# Tuning a minibinder against a thioredoxin family protein

The target is a thioredoxin family protein from Alphaproteobacteria: MTVRDPSRRTVLLLAAAAATTGPAASIAAAMPRVALVYVREVGCPYCREWDARIGPIYPKTPEGRRAPIREVEKRDVPAAGLTLARPVRYTPTFVLTLDDRELGRIEGYPGEEFFWARLAKLLELLPGE

The starting binder has 63 residues: DKLILEYLKERAKFFVYHGDDGQEEKVAENAADLFGIDINSKKYKRGLKEYDKIYQKEKKKKQ

Backbone model:
């Protein structure tokens, strides 16, 4: 297997890079594990609105770099390894976590302006700026 | 005050969509935090009452 063709080590490196594409796409690069857990589900109109208005720009913002999005389907929340202050009842729900522990949340998408304002308040809960 | 009412209306629409009565205190507290409203003030208490009015109005529209 690993010795099938030594001249293809470049391909193996690419395959390893491709294998790390999943992990690289989920790279929590060495920092404290901060995430904004975006709990969503199929057929959620407020999720569709967030996906359209915020989703494309979120990773490009200082807020998004500080708290990268972690998408979780609502039905999968119990298995997501999170310590929540209370159950998730609404979609979308955005949970700010530090090492998988809830610091606070935004229940629902309140529109673009209010989403950013609410998120700014949540981020004040993080240690060190 | 215009932004506060916009926020309360949006929150009411959201909770009406989910059929979840009884969220007025959470909404008012979130608004107080967001807009710097003293929770012991008359402004806060008006926000509670205003949210309830808006919620009932939005609930009737859904029906």
């Amino acid at each position: 297997m690993t010795v099938r063709d030594p001249s293809r080590r470049t391909v193996l490196l690419l395959a390893a890079a491709a294998a790390t594409t999943g992990p690289a796409a989920s790279i929590a690069a060495a920092m404290p594990r901060v995430a904004l857990v975006y709990v969503r589900e199929v057929g959620c109109p407020y999720c569709r609105e967030w996906d359209a208005r915020i989703g494309p720009i979120y990773p490009k913002t200082p807020e998004g770099r500080r708290a990268p999005i972690r998408e979780v389907e609502k039905r999968d929340v119990p298995a997501a390894g999170l310590t929540l202050a209370r159950p998730v009842r609404y979609t979308p729900t955005f949970v700010l976590t530090l090492d998988d522990r809830e610091l606070g949340r935004i229940e629902g998408y309140p529109g673009e302006e209010f989403f950013w304002a609410r998120l700014a308040k949540l981020l004040e809960l993080l240690p060190g700026e | 005050d215009k932004l506060i009412l916009e926020y309360l209306k949006e929150r009411a629409k959201f909770f009406v969509y989910h059929g979840d009565d009884g969220q007025e205190e959470k909404v008012a507290e979130n608004a107080a935090d967001l807009f710097g409203i003293d929770i012991n003030s008359k402004k806060y208490k008006r926000g509670l009452k205003e949210y309830d009015k808006i919620y009932q109005k939005e609930k009737k529209k859904k029906q």

The target site combines helical residues (Pro45, Tyr46, Glu113, Phe114, Ala117, Arg118, Lys121), a strand residue (Glu107) and loop residues (Arg86, Tyr90, Thr91, Gly108, Tyr109, Pro110). The binder meets it with its first two helices and the loop between them.

Each candidate changes the binder, starting from the best design so far, called the baseline. All structures and shifts in binding here are computed predictions, not measurements.

## Candidate 1

Problem: Is binding predicted to suffer with glutamate 10 to aspartate, arginine 11 to leucine, aspartate 33 to glutamine and phenylalanine 35 to tryptophan?

Solution: Yes, badly. In the baseline, Glu10 rests on target Pro110, Arg11 hydrogen-bonds to target Glu107's backbone, Asp33 pairs with target Lys121, and Phe35 grazes target Phe114. The candidate cannot be placed reliably, leaving the culprit unclear.

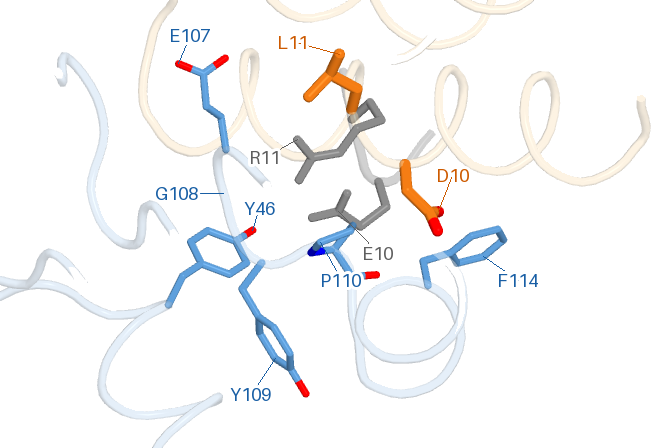
Glutamate 10 to aspartate and arginine 11 to leucine, with old side chains gray, new ones orange, and target residues including Glu107 and Pro110 blue. Dashes in these pictures mark polar contacts in a single prediction; the text goes by what most predictions agree on, which may be fewer bonds.

## Candidate 2

Problem: Should glutamine 23 to glutamate make the binder stick better?

Solution: No, predicted binding stays roughly level, so the baseline stands. The loop glutamine only brushes target Tyr90. Glutamate hydrogen-bonds to it and forms a salt bridge with target Arg89, but repulsion from nearby target Glu107 may cancel those gains.

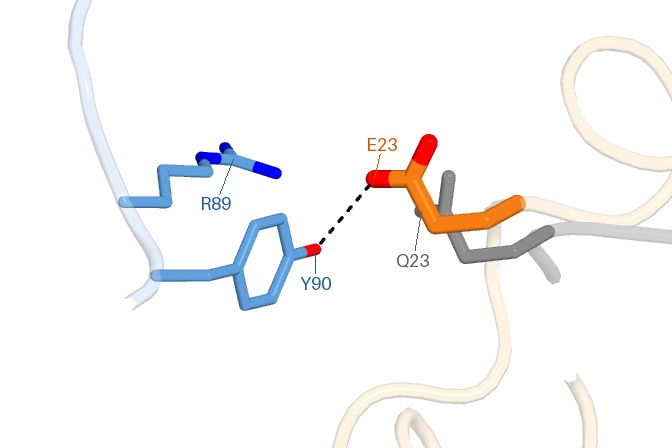
Glutamine 23 to glutamate, with target Arg89 and Tyr90.

## Candidate 3

Problem: With arginine 11 to valine, phenylalanine 14 to isoleucine, histidine 18 to methionine and asparagine 30 to glutamine, does modelled binding match, exceed or fall short of the baseline?

Solution: It falls short. Binder Val11 loses the backbone hydrogen bond, and Ile14 trades target Tyr90 and Glu107 for Tyr109 and Pro110. Binder Met18 still meets target Tyr90, while Gln30 hardly reaches target Arg118. The losses apparently outweigh the new contacts, which include binder Glu10 against target Phe114.

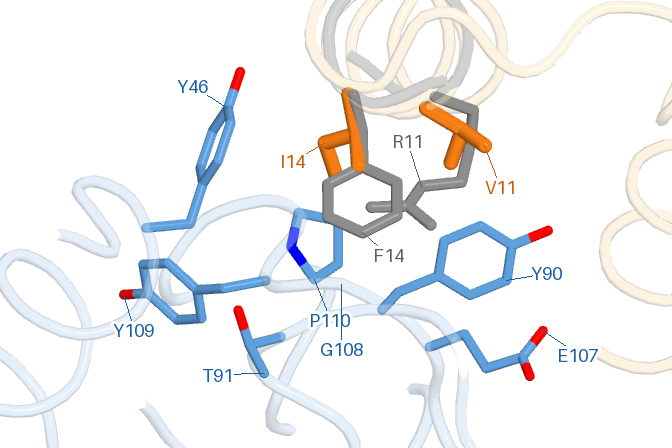
Phenylalanine 14 to isoleucine and arginine 11 to valine, with target Tyr46, Tyr90 and Glu107 through Pro110.

## Candidate 4

Problem: What is the predicted effect of leucine 3 to alanine, tyrosine 7 to leucine, glutamate 10 to aspartate and phenylalanine 14 to leucine?

Solution: Strongly negative, with no dependable bound structure. Baseline Tyr7 lies against target Phe114 and Arg118, and Phe14 nestles among target Tyr46, Tyr90, Glu107 and Gly108. Shrinking four side chains on the binder's first helix probably removes too much packing surface.

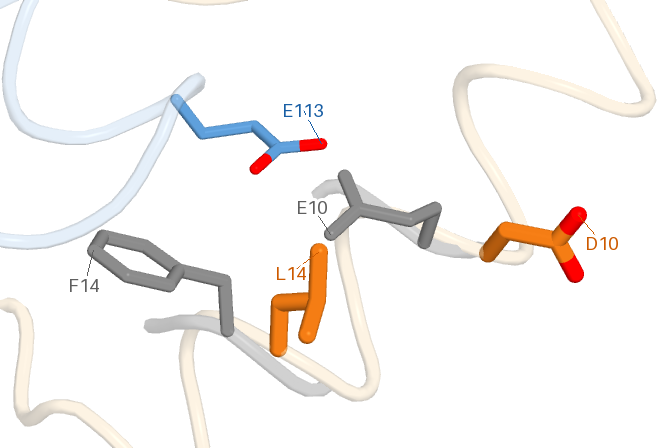
Phenylalanine 14 to leucine and glutamate 10 to aspartate, with target Glu113 and the old binder overlaid on the new pose.

## Candidate 5

Problem: How would glutamate 10 to phenylalanine change the modelled interaction?

Solution: It would weaken it greatly. Binder Glu10 sits against target Pro110, and with phenylalanine there, no convincing complex emerges. A rigid, bulky ring may not fit beside this target loop.

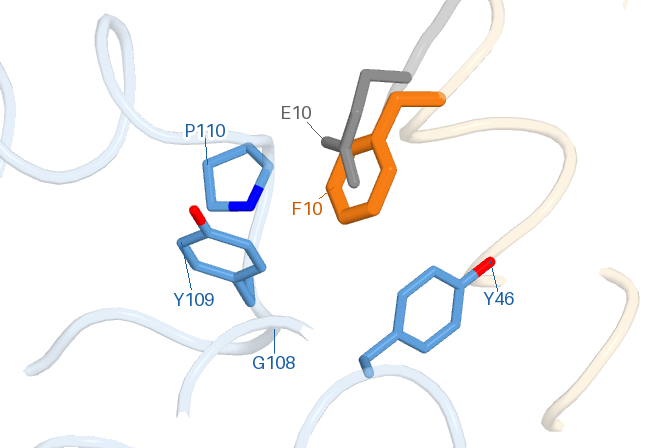
Glutamate 10 to phenylalanine, with target Tyr46, Gly108, Tyr109 and Pro110.

## Candidate 6

Problem: Are phenylalanine 14 to leucine, tyrosine 17 to phenylalanine, histidine 18 to lysine and lysine 26 to histidine tolerated together?

Solution: No, predicted affinity drops sharply and the docking becomes uncertain. Baseline Phe14 and His18 both touch target Tyr90, Tyr17 covers target Pro45 and Tyr46, and Lys26 pairs with target Glu107. Losing the ring at 14 or that salt bridge could contribute.

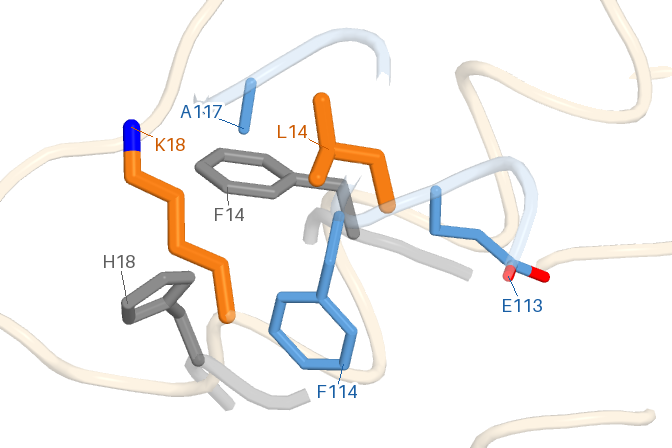
Phenylalanine 14 to leucine and histidine 18 to lysine, with target Glu113, Phe114 and Ala117 and the old binder overlaid on the new pose.

## Candidate 7

Problem: Do leucine 3 to tyrosine, tyrosine 7 to phenylalanine, lysine 13 to methionine and leucine 34 to alanine hurt predicted binding?

Solution: Yes, severely, and the new contacts cannot be trusted. In the baseline, Tyr7 hydrogen-bonds to target Arg118, and Leu34 leans on target Ala117 and Arg118. Removing the hydroxyl and most of the leucine plausibly loosens this patch.

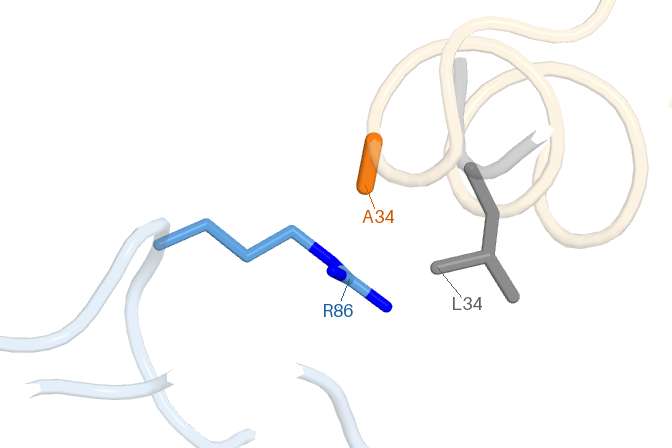
Leucine 34 to alanine, with target Arg86 and the old binder overlaid on the new pose.

## Candidate 8

Problem: Should glutamate 6 to lysine make the binder stick better?

Solution: Yes, predicted binding improves. This first-helix position keeps its contact with target Phe114 and gains a salt bridge to target Glu113, while binder Arg11 settles against target Pro110. Offering a positive charge to an acidic neighbour is the likely benefit. Lys6 joins the baseline.

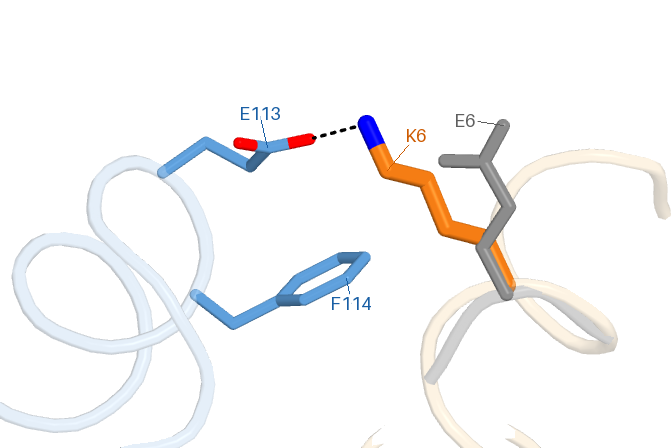
Glutamate 6 to lysine, with target Glu113 and Phe114.

## Candidate 9

Problem: With tyrosine 7 to glutamate, phenylalanine 15 to leucine, aspartate 20 to glutamate and phenylalanine 35 to valine, does computed binding match, exceed or fall short of the baseline?

Solution: It falls far short, without a credible placement. Baseline Tyr7 covers target Phe114 and Arg118, while Phe15 and Asp20 hold target Tyr90. Disturbing both patches at once may be too much.

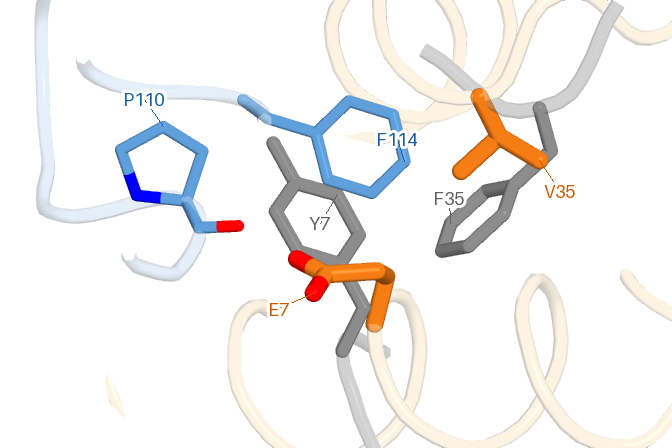
Tyrosine 7 to glutamate and phenylalanine 35 to valine, with target Pro110 and Phe114 and the old binder overlaid on the new pose.

## Candidate 10

Problem: What is the predicted effect of leucine 3 to valine, tyrosine 7 to phenylalanine, phenylalanine 14 to valine and aspartate 20 to leucine?

Solution: Very negative, with the binding mode unresolved. The new side chains cannot make the hydrogen bonds from binder Tyr7 to target Arg118 or binder Asp20 to target Tyr90. Valine also offers less surface than phenylalanine and suits helices poorly, which may add to the cost.

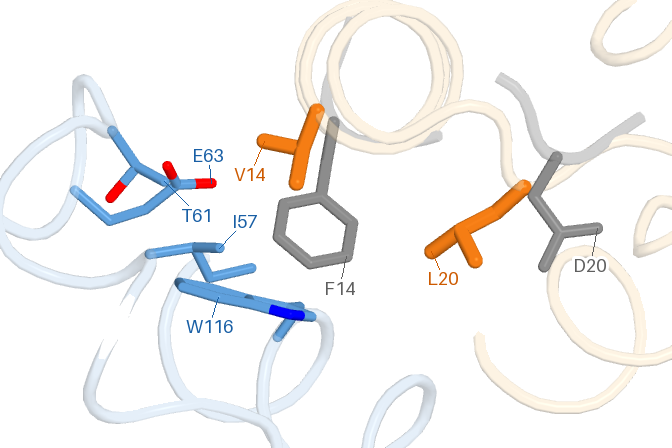
Phenylalanine 14 to valine and aspartate 20 to leucine, with target Ile57, Thr61, Glu63 and Trp116 and the old binder overlaid on the new pose.

## Candidate 11

Problem: How would glutamate 10 to aspartate, aspartate 20 to glutamate, asparagine 30 to leucine and aspartate 33 to leucine change the modelled interaction?

Solution: They would weaken it drastically, leaving no reliable complex. Baseline Asn30 and Asp33 face target Arg118 and Lys121, charged partners that leucines may suit poorly. The acidic swaps keep their charge but alter their reach toward target Pro110 and Tyr90.

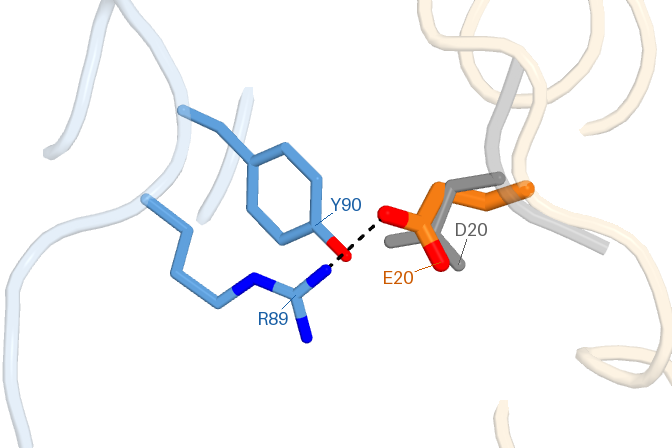
Aspartate 20 to glutamate, with target Arg89 and Tyr90.

## Candidate 12

Problem: Is aspartate 52 to isoleucine tolerated?

Solution: Yes, predicted affinity is about the same. Neither side chain at this third-helix position makes lasting contact with the target, which probably explains it. The change is not kept.

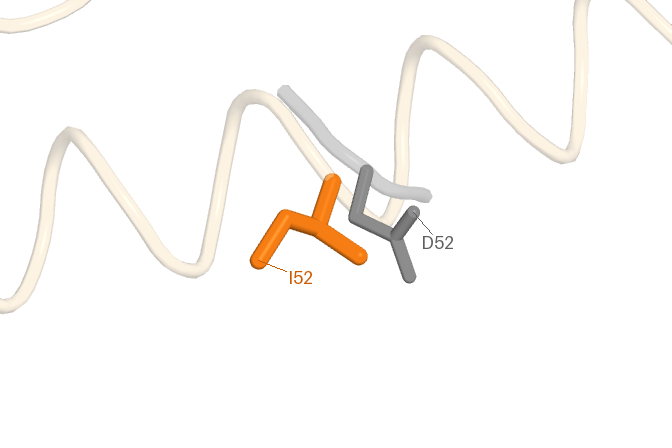
Aspartate 52 to isoleucine, with no target residue near enough to draw.

## Candidate 13

Problem: Do arginine 11 to methionine, phenylalanine 15 to leucine, tyrosine 17 to lysine and asparagine 30 to glutamine hurt predicted binding?

Solution: Yes, it suffers. All four positions keep their packing partners, and binder Tyr7 even adds target Pro110. However, binder Met11 cannot make arginine's hydrogen bond to target Glu107's backbone. That loss, or the removal of two aromatic rings, may explain the decline.

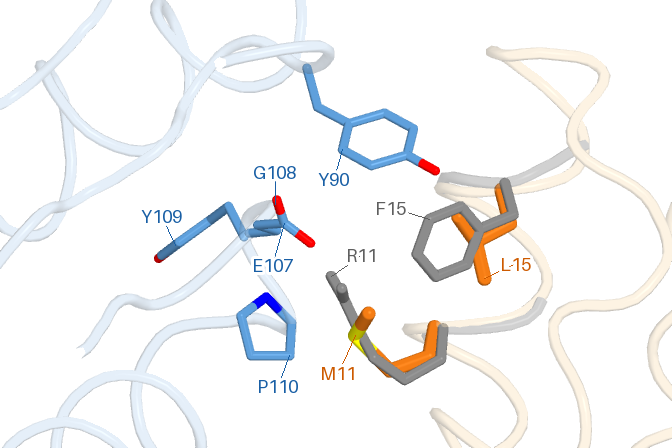
Arginine 11 to methionine and phenylalanine 15 to leucine, with target Tyr90 and Glu107 through Pro110.

## Candidate 14

Problem: Should tyrosine 7 to phenylalanine, glutamate 10 to asparagine, phenylalanine 14 to leucine and glutamine 23 to asparagine make the binder stick better?

Solution: No, predicted binding is much worse. On the binder, Phe7 loses target Arg118, Leu14 loses target Tyr46 and Glu107, and Lys26 gives up its salt bridge. Binder Asn10, Tyr17 and His18 gain hydrogen bonds to the target backbone at Tyr109, Gly43 and Thr91 respectively, but these apparently cannot compensate.

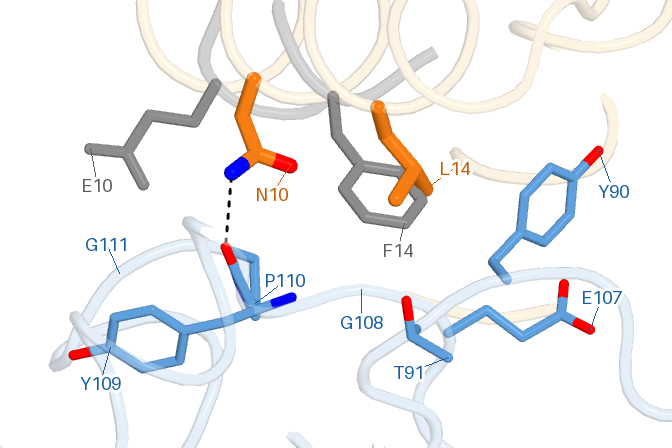
Phenylalanine 14 to leucine and glutamate 10 to asparagine, with target Tyr90, Thr91 and Glu107 through Gly111.

## Candidate 15

Problem: With arginine 11 to lysine, phenylalanine 14 to tyrosine, phenylalanine 15 to leucine and tyrosine 17 to isoleucine, does modelled binding match, exceed or fall short of the baseline?

Solution: It falls far short, and the binder's position is uncertain. The original residues span target Pro45, Tyr46, Tyr90 and Glu107. Even conservative swaps might disturb that fit, since lysine lacks arginine's branched hydrogen-bonding tip and tyrosine adds a hydroxyl that needs room.

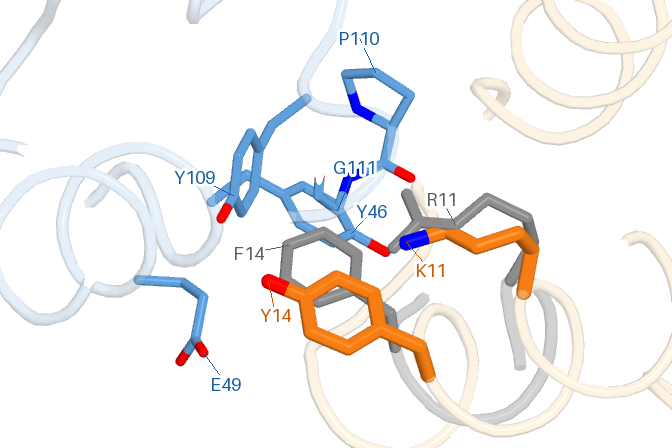
Phenylalanine 14 to tyrosine and arginine 11 to lysine, with target Tyr46, Glu49, Tyr109 and Pro110 and the old binder overlaid on the new pose.

## Candidate 16

Problem: What is the predicted effect of leucine 5 to lysine, tyrosine 17 to phenylalanine, histidine 18 to glutamine and lysine 57 to glutamate?

Solution: Strongly positive, and all four changes enter the baseline. Like their predecessors, binder Phe17 lies against target Pro45 and Tyr46, and Gln18 against target Tyr90. Binder positions 5 and 57, on the first and third helices, have no stable target contact before or after. The contacts do not explain the gain, and no single change can take the credit.

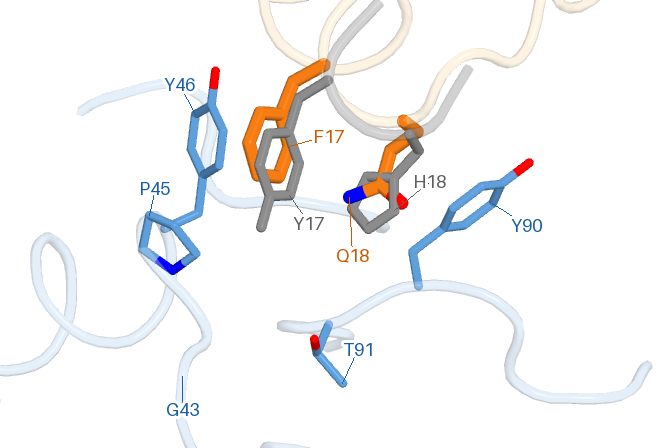
Tyrosine 17 to phenylalanine and histidine 18 to glutamine, with target Pro45, Tyr46, Tyr90 and Thr91.

## Candidate 17

Problem: How would tyrosine 55 to phenylalanine change the modelled interaction?

Solution: It would leave it much the same. The change removes a hydroxyl on the binder's third helix, where neither ring steadily engages the target. The baseline keeps Tyr55.

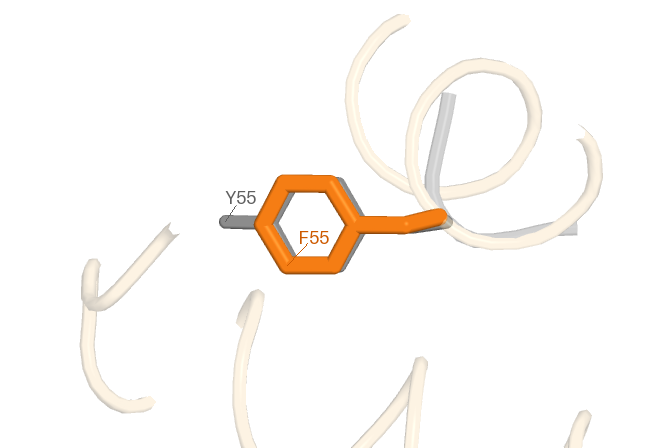
Tyrosine 55 to phenylalanine, with no target residue near enough to draw.

## Candidate 18

Problem: Are tyrosine 7 to histidine, phenylalanine 17 to glutamate, aspartate 20 to threonine and leucine 34 to arginine tolerated together?

Solution: No, predicted affinity falls steeply, with no trustworthy bound arrangement. Baseline Phe17 covers target Pro45 and Tyr46, and Leu34 covers target Ala117 and Arg118. Charges probably suit these packing roles poorly, and binder Arg34 could also repel target Arg118.

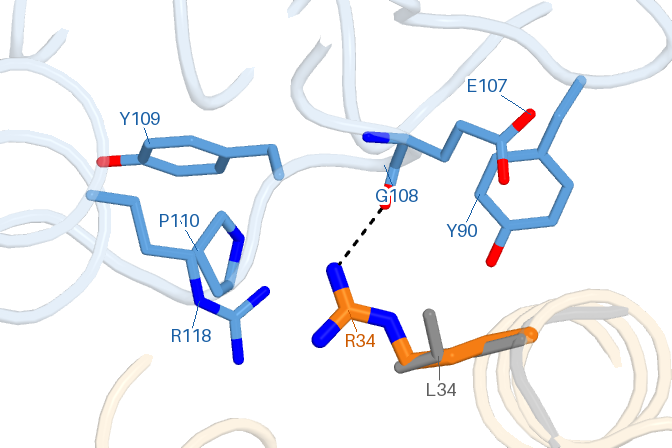
Leucine 34 to arginine, with target Tyr90, Glu107, Pro110 and Arg118 and the old binder overlaid on the new pose.

## What this target wants

The best design is candidate 16, predicted to bind far better than the start and modelled with a confident interface. It carries leucine 5 to lysine, glutamate 6 to lysine, tyrosine 17 to phenylalanine, histidine 18 to glutamine and lysine 57 to glutamate.

Its sequence is: DKLIKKYLKERAKFFVFQGDDGQEEKVAENAADLFGIDINSKKYKRGLKEYDKIYQEEKKKKQ

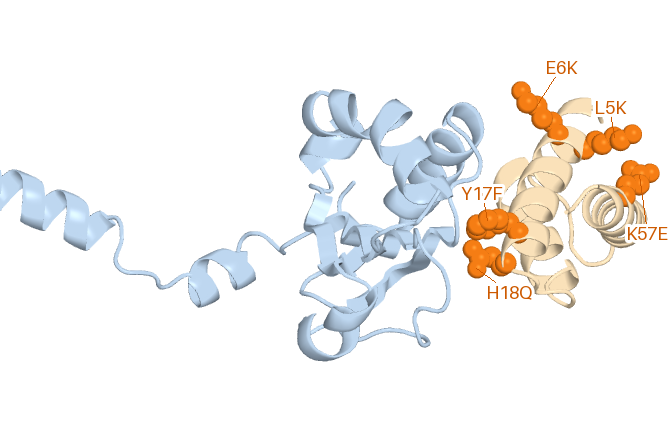
The final complex, with the target pale blue, the binder pale orange and side chains that differ from the start as orange spheres.

The predictions favor an aromatic face on the binder's first helix: Tyr7 against target Phe114 and Arg118, Phe14 between target Tyr46 and Tyr90, Phe15 on target Tyr90, and Phe17 over target Pro45 and Tyr46. On the binder's second helix, Asn30 and Leu34 add packing around target Arg118.

They also favor well-placed polar partners. The clearest is binder Lys6 opposite target Glu113, the only gain traced to a single change. The best design also has Arg11 bonding to target Glu107's backbone, Lys26 pairing with its side chain, and Gln18 and Asp20 meeting target Tyr90.

The predictions argue against phenylalanine at binder position 10, where the retained glutamate ends up against target Phe114. Every candidate that replaces binder Tyr7, Arg11, Phe14, Phe15, Asp20 or Leu34 also fares worse, though always alongside other changes. The favored approach is to preserve these rings, packing contacts and hydrogen bonds while matching charges around them.